# A nanobody against a RelE/ParE family toxin

The starting design is a 125-residue nanobody modelled against a type II toxin-antitoxin system toxin of the RelE/ParE family, from Flavobacteriales. Its CDR1 lies against the target's helices, CDR3 runs along a strand, and CDR2 reaches toward the N-terminus.

Target sequence: MEYFIEISEEAKANIEEALNYYSVISTSLKDRFEAELSKSIDLLSKNPLQHQIRYRKIRIAFTSVFPYGIHYIVENEYVYIFNILHTKRFFK

Starting nanobody sequence: QVQLVESGGGSVQAGGSLRLSCAASGNTILIRLVGWFRQGPGKEREGVASISTSRGTTYYTDSVKGRFTISQDNAKNTIYLQMNSLKPEDTAMYFCAGASITIRTGIDPSKYDYWGRGTQVTVSS

Backbone model:
């Protein structure tokens, strides 16, 4: 079953902030981060229930190389991504 | 920053074919759904076709089914609309649009965040 993805305005801003941060370091690092994050989001469309509920229905999928978590909920056939945060900045 | 640039428009006689391209650049991770829309003179913008960038799932409005094909080249960040068996009623400005969500049918323009400037398609009798 394919799940539909919805990315909140806050999560879009999180993504843009992270991409800008890495782009200041180097173009190759920004490109690597973008590719890894995109792959992680695509995996959620296939198997969003594999990650445990952490609190209040929220699940977190961690990116493999970069220290980011994708914060989301699953309702029906939808994955709602609310935030994409650096792991040291969870819930500040 | 996402940019969408359409190309491939032009004039063609009825029964002819055109291939439209939509080149995406910038933070393309923000684009999970791409749609083609069209607007004829004095008409509202209407959805034509859509494709989910992750799964390649497509949708077509009834008036173009069997004649138009939407496809993607992820290596080039490009979405194509192959238009065959063109009719005068296909005459319109065609727009490429992108959204950060996926939906089963991508014909609602209010769901799209990013828009190209459009490319004109004119089909003469």
């Amino acid at each position: 079953m394919e799940y539909f993805i919805e990315i909140s305005e806050e999560a879009k801003a999180n993504i843009e902030e992270a991409l800008n941060y890495y782009s200041v370091i180097s173009t190759s690092l920004k490109d690597r981060f973008e590719a890894e994050l995109s792959k992680s989001i695509d995996l959620l469309s296939k198997n969003p229930l594999q990650h445990q509920i952490r609190y209040r229905k929220i699940r977190i999928a961690f990116t493999s190389v970069f220290p980011y978590g994708i914060h989301y909920i699953v309702e029906n056939e939808y994955v709602y991504i609310f935030n994409i945060l650096h792991t040291k900045r969870f819930f500040k | 920053q996402v940019q969408l640039v359409e190309s491939g428009g032009g004039s063609v006689q009825a029964g002819g074919s055109l291939r439209l391209s939509c080149a995406a650049s910038g933070n393309t991770i923000l684009i999970r759904l791409v749609g083609w829309f069209r607007q004829g003179p004095g008409k509202e913008r209407e959805g034509v076709a859509s494709i989910s960038t992750s799964r390649g799932t497509t949708y077509y409005t009834d008036s173009v089914k069997g004649r138009f094909t939407i496809s993607q080249d992820n290596a080039k960040n490009t979405i194509y609309l192959q238009m065959n068996s063109l009719k005068p009623e296909d005459t319109a400005m065609y727009f490429c649009a992108g959204a950060s969500i996926t939906i089963r049918t991508g014909i609602d323009p209010s769901k799209y965040d990013y828009w190209g400037r459009g490319t004109q398609v004119t089909v003469s009798s």

All structures and binding effects here, however plausible, are computed predictions rather than measurements. Numbering runs sequentially along each chain, not by an antibody scheme.

In CDR1, I29 and L30 rest on the helices, T28 and I29 hydrogen-bond through their backbones to target E34, and R32 forms a salt bridge with target D42. In CDR3, T102 pairs backbone to backbone with target I5, while R104 lies on target F4 and pairs with target E77. R55 in CDR2 forms a salt bridge with target E2. Each variant makes one substitution in the best design so far, called the template, and is compared with it.

## CDR1 on the helices, with CDR2 alongside

I29T replaces the CDR1 isoleucine that packs against target E34, L37, S38 and I41. With I29T, the binder is predicted to grip the target worse, and the template stays. The model finds no reliable placement for this variant. Threonine keeps the branched shape but brings a hydroxyl, which probably suits the nonpolar surface of L37 and I41 poorly.

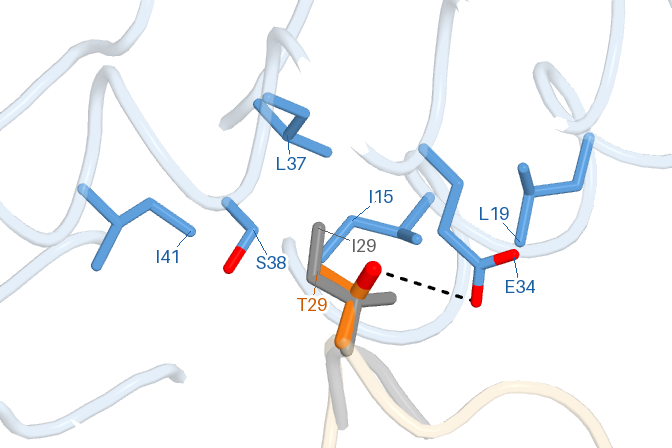
I29T is shown with target I15, L19, E34, L37, S38 and I41, with the old side chain gray, the new one orange and target residues blue. Only one of the repeated predictions is pictured each time, with dashes for its possible hydrogen bonds; the text counts only contacts that most of the models share.

S54A changes a CDR2 serine that only grazes target D42. Given S54A, the variant is expected to roughly equal the template in binding, and it is not kept. The alanine packs against D42, so a small side chain seems adequate here with or without a hydroxyl.

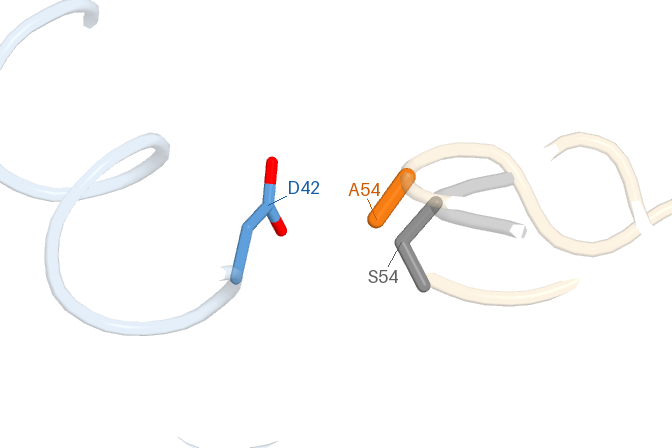
S54A is shown beside target D42.

L30H alters the CDR1 leucine lying on target K12, I15 and E16. The takeaway for L30H is that predicted binding deteriorates, so leucine stays. The variant's position on the target is uncertain. Leucine can cover I15 and the hydrocarbon stems of the two charged residues, a role that a flat, polar imidazole likely fills less well.

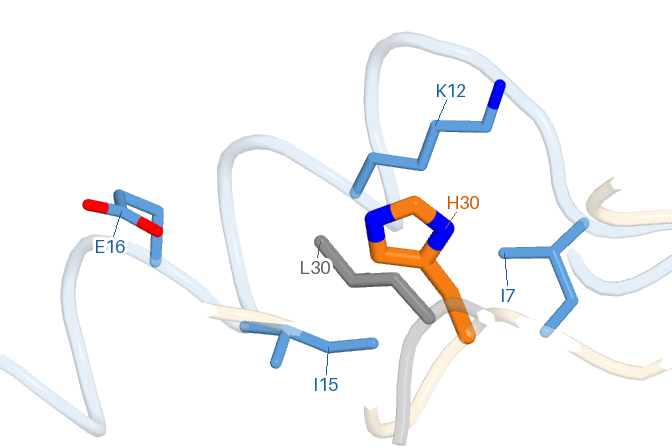
L30H is shown with target I7, K12, I15 and E16.

I29V removes one carbon from the isoleucine that contacts target E34, L37, S38 and I41. With I29V, the modelled grip on the target is far better, and this variant becomes the template. Valine keeps the backbone hydrogen bond to E34 and the packing on E34, L37 and S38. Binder R32 takes over the contact with I41, and binder S100 gains a backbone hydrogen bond to the backbone of target I7. A smaller side chain that is still nonpolar may let both loops settle more closely, which threonine, despite its similar size, apparently cannot achieve.

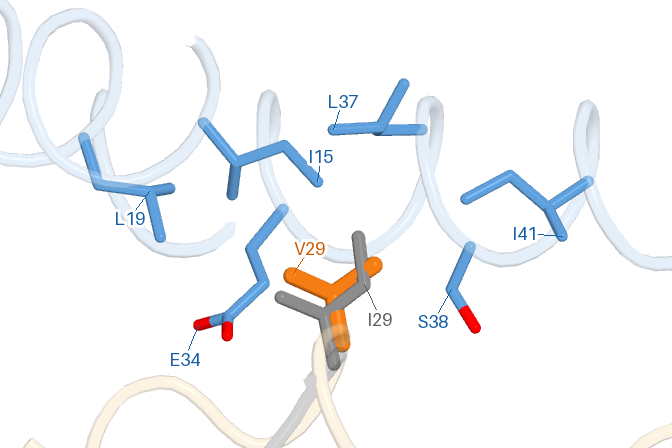
I29V is shown among target I15, L19, E34, L37, S38 and I41.

N27H swaps the CDR1 asparagine that rests on target L19. Given N27H, the variant is expected to bind about as well as the template, which is unchanged. Histidine keeps L19 and also reaches target E16, but the added contact brings no evident benefit.

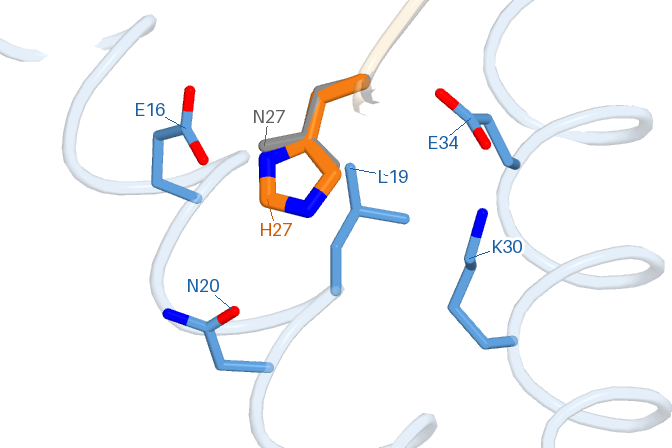
N27H is shown near target E16, L19, N20, K30 and E34.

N27K puts a positive charge in place of the same asparagine on target L19. Predicted binding deteriorates with N27K, and asparagine remains. Lysine packs on target E16 and L19 just as histidine does, so the contacts do not explain the difference. No salt bridge appears, despite the nearby glutamates.

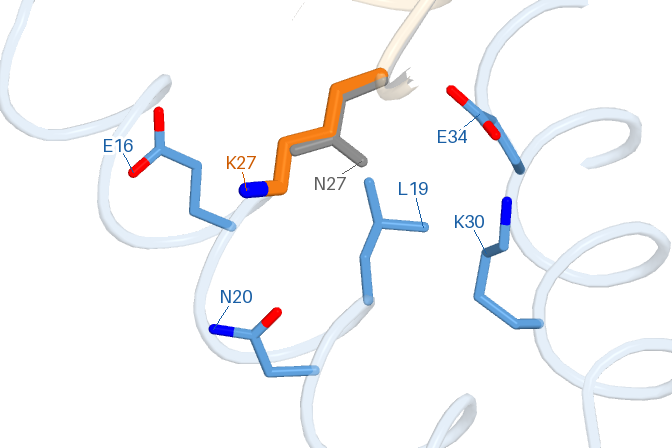
N27K is shown near target E16, L19, N20, K30 and E34.

## The target's strand and the acidic helix surfaces

I101F enlarges the CDR3 residue that packs against E6 on the target's strand. With I101F, the binder is predicted to hold the target less well, and the substitution is dropped. Phenylalanine still touches only E6, so the contacts offer no clear cause. A large nonpolar ring may simply be a poor neighbor for a glutamate.

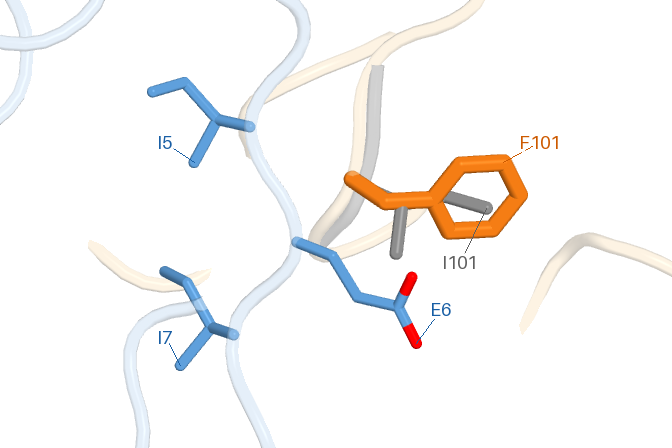
I101F is shown beside target I5, E6 and I7.

R32N shortens the CDR1 arginine that packs on target I7 and I41, hydrogen-bonds to S38 and pairs with D42. Given R32N, the variant is expected to fall far short of the template in binding, so arginine stays. No dependable pose emerges. Asparagine lacks both the charge to complement D42 and the long stem to cover nonpolar residues, and either loss could matter.

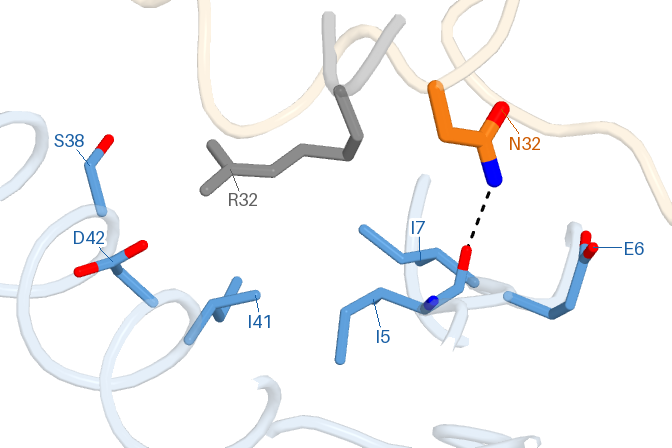
R32N is shown with target I5, E6, I7, S38, I41 and D42.

N27D turns the binder's asparagine on target L19 into an acid of nearly the same shape. The takeaway for N27D is that computed binding deteriorates sharply, and the template stands. Aspartate still packs on L19, but its negative charge sits close to target E16 and E34, making repulsion the likely cause. The salt bridge between binder R104 and target E77, absent in the template, reappears without making up the loss. Since lysine also fares worse, this position seems to prefer a neutral residue.

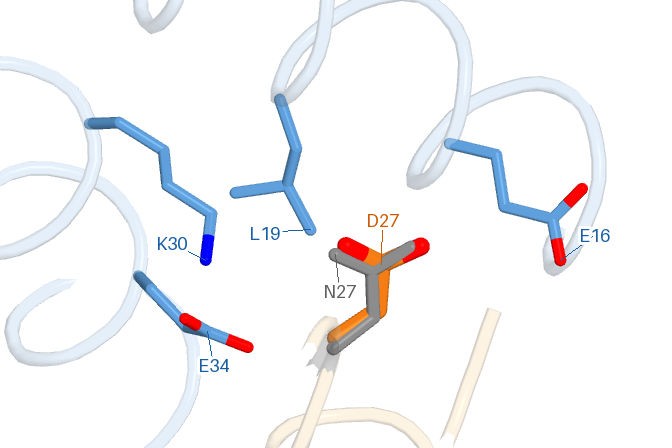
N27D is shown near target E16, L19, K30 and E34.

I101N replaces the CDR3 isoleucine on target E6 with a polar residue. With I101N, the binder is predicted to grip the target better, and the variant becomes the template. Asparagine keeps the packing on E6 and adds a hydrogen bond to the backbone of target I7, while binder R104 pairs with target E77. In exchange, binder S100 loses its backbone bond to I7, and binder R32 loses its packing on I7 and its hydrogen bond to S38. The gain plausibly comes from an amide that can bond to the strand, as the side chains of isoleucine and phenylalanine cannot.

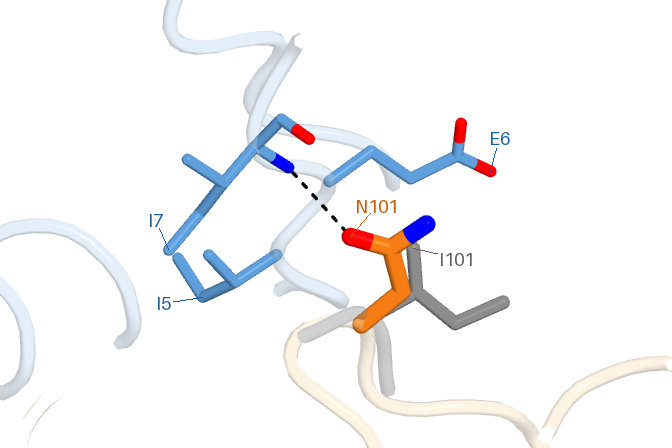
I101N is shown beside target I5, E6 and I7.

## The base of CDR3 near target K12

Y114L changes a CDR3 tyrosine that has no lasting contact with the target. Given Y114L, the variant is expected to bind far more weakly than the template, so tyrosine is retained. Leucine makes no lasting contact either. Elsewhere, binder S100 gains a hydrogen bond to target K12 and binder L30 loses its packing on target E16. These shifts hardly explain so large a drop; the tyrosine may support the shape of the binding loops from within the nanobody.

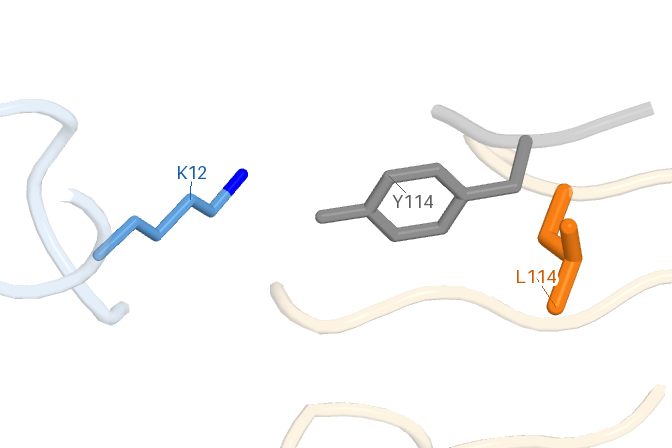
Y114L is shown with target K12.

D113G removes the CDR3 aspartate that forms a salt bridge with target K12. Predicted binding holds steady with D113G, and the template keeps its aspartate. Glycine has no persistent contact with the target, which suggests that the bridge contributes little, as is common for charge pairs that water can reach.

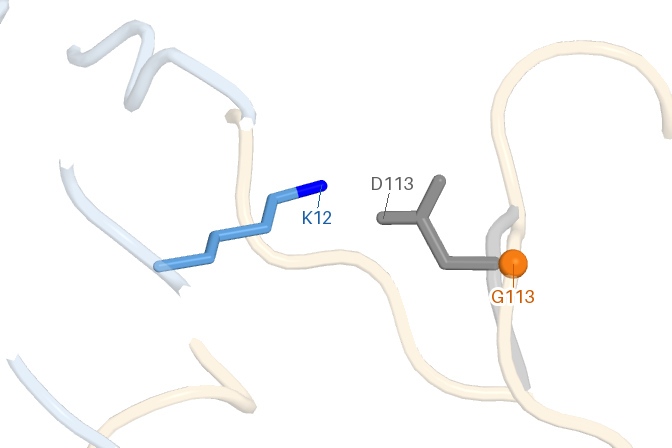
D113G is shown with target K12.

## CDR1 and CDR2, from the helices to the N-terminus

R32P replaces the CDR1 arginine, which now packs on target I41 and pairs with D42. With R32P, the predicted grip is far worse, and arginine stays. The model cannot settle on a bound position. Like asparagine, proline gives up both reach and charge, and its ring may also distort the loop's backbone.

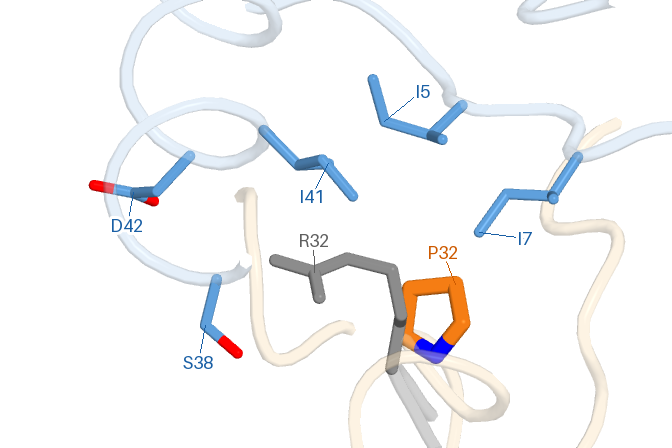
R32P is shown with target I5, I7, S38, I41 and D42.

V29R puts a long, charged side chain where the binder's valine nestles against target E34, L37 and S38. Given V29R, the variant is expected to fall well below the template in binding, and valine remains. No trustworthy pose is found. Although E34 offers an opposite charge, the site probably lacks room for arginine, consistent with valine outperforming isoleucine.

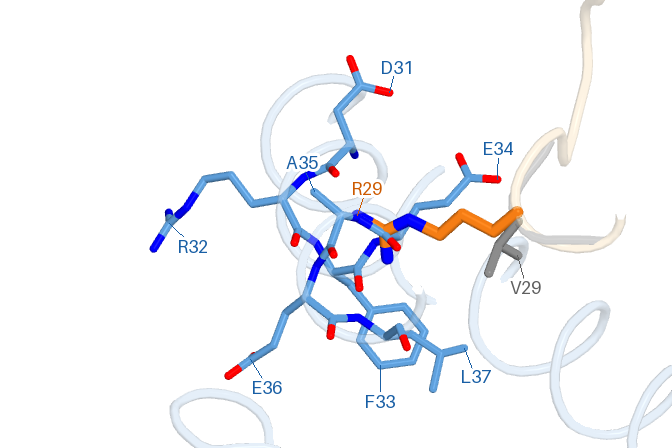
The V29R variant is laid onto the template's pose, with target residues D31 through L37 drawn.

S54D introduces an acid at the CDR2 serine, which in this template packs on target D42. The takeaway for S54D is that modelled binding is about the same, and it is not carried forward. Aspartate still packs on D42, placing like charges together, but it also hydrogen-bonds to target S45, and binder R55 gains a bond to the backbone of S45. These bonds may offset the repulsion.

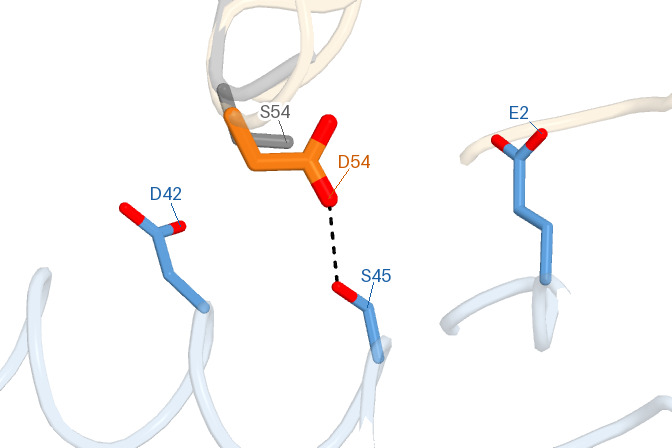
S54D is shown with target E2, D42 and S45.

S52I changes a CDR2 serine that makes no consistent contact with the target. With S52I, the binder is predicted to grip the target better, and this variant becomes the template. Isoleucine packs on target F4. Binder R55 loses its salt bridge with target E2 and gains packing on K46, binder T57 hydrogen-bonds to E2, and binder R32 bonds to the backbone of target S38. Covering the aromatic ring of F4 with a nonpolar side chain is the likely source of the gain, though the rearranged contacts may contribute.

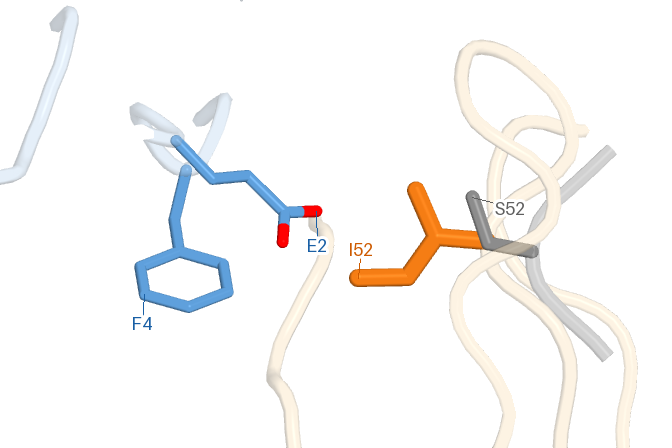
S52I is shown with target E2 and F4.

## The whole interface

The best design overall carries I29V+S52I+I101N. It has a confidently modelled interface and is predicted to bind far better than the starting design. Its model also shows framework K76 pairing with target D42, and binder R55 bonding to the backbone of target M1.

Final nanobody sequence: QVQLVESGGGSVQAGGSLRLSCAASGNTVLIRLVGWFRQGPGKEREGVASIITSRGTTYYTDSVKGRFTISQDNAKNTIYLQMNSLKPEDTAMYFCAGASNTIRTGIDPSKYDYWGRGTQVTVSS

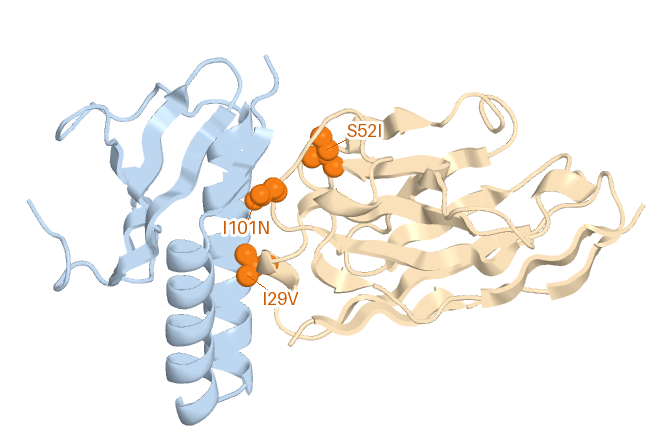
The final complex is shown with the target pale blue, the binder pale orange and the side chains that differ from the start as orange spheres.

Along the target's helices, the predictions favor a compact nonpolar valine at binder position 29, leucine at 30 over target I15, and arginine at 32 to reach target I41 and D42. Along the strand, they favor asparagine at binder position 101 for bonding to the backbone of target I7, next to the backbone pairing of binder T102 with target I5. They also favor isoleucine at binder position 52 to cover target F4. Binder Y114 appears worth keeping even without direct contact, while positions 54 and 113 tolerate the changes tried.

The predictions disfavor a polar or oversized residue at binder position 29, histidine at 30, short uncharged replacements at 32 and a bulky aromatic at 101. At binder position 27 they favor staying neutral, and above all avoiding an acid beside target E16 and E34.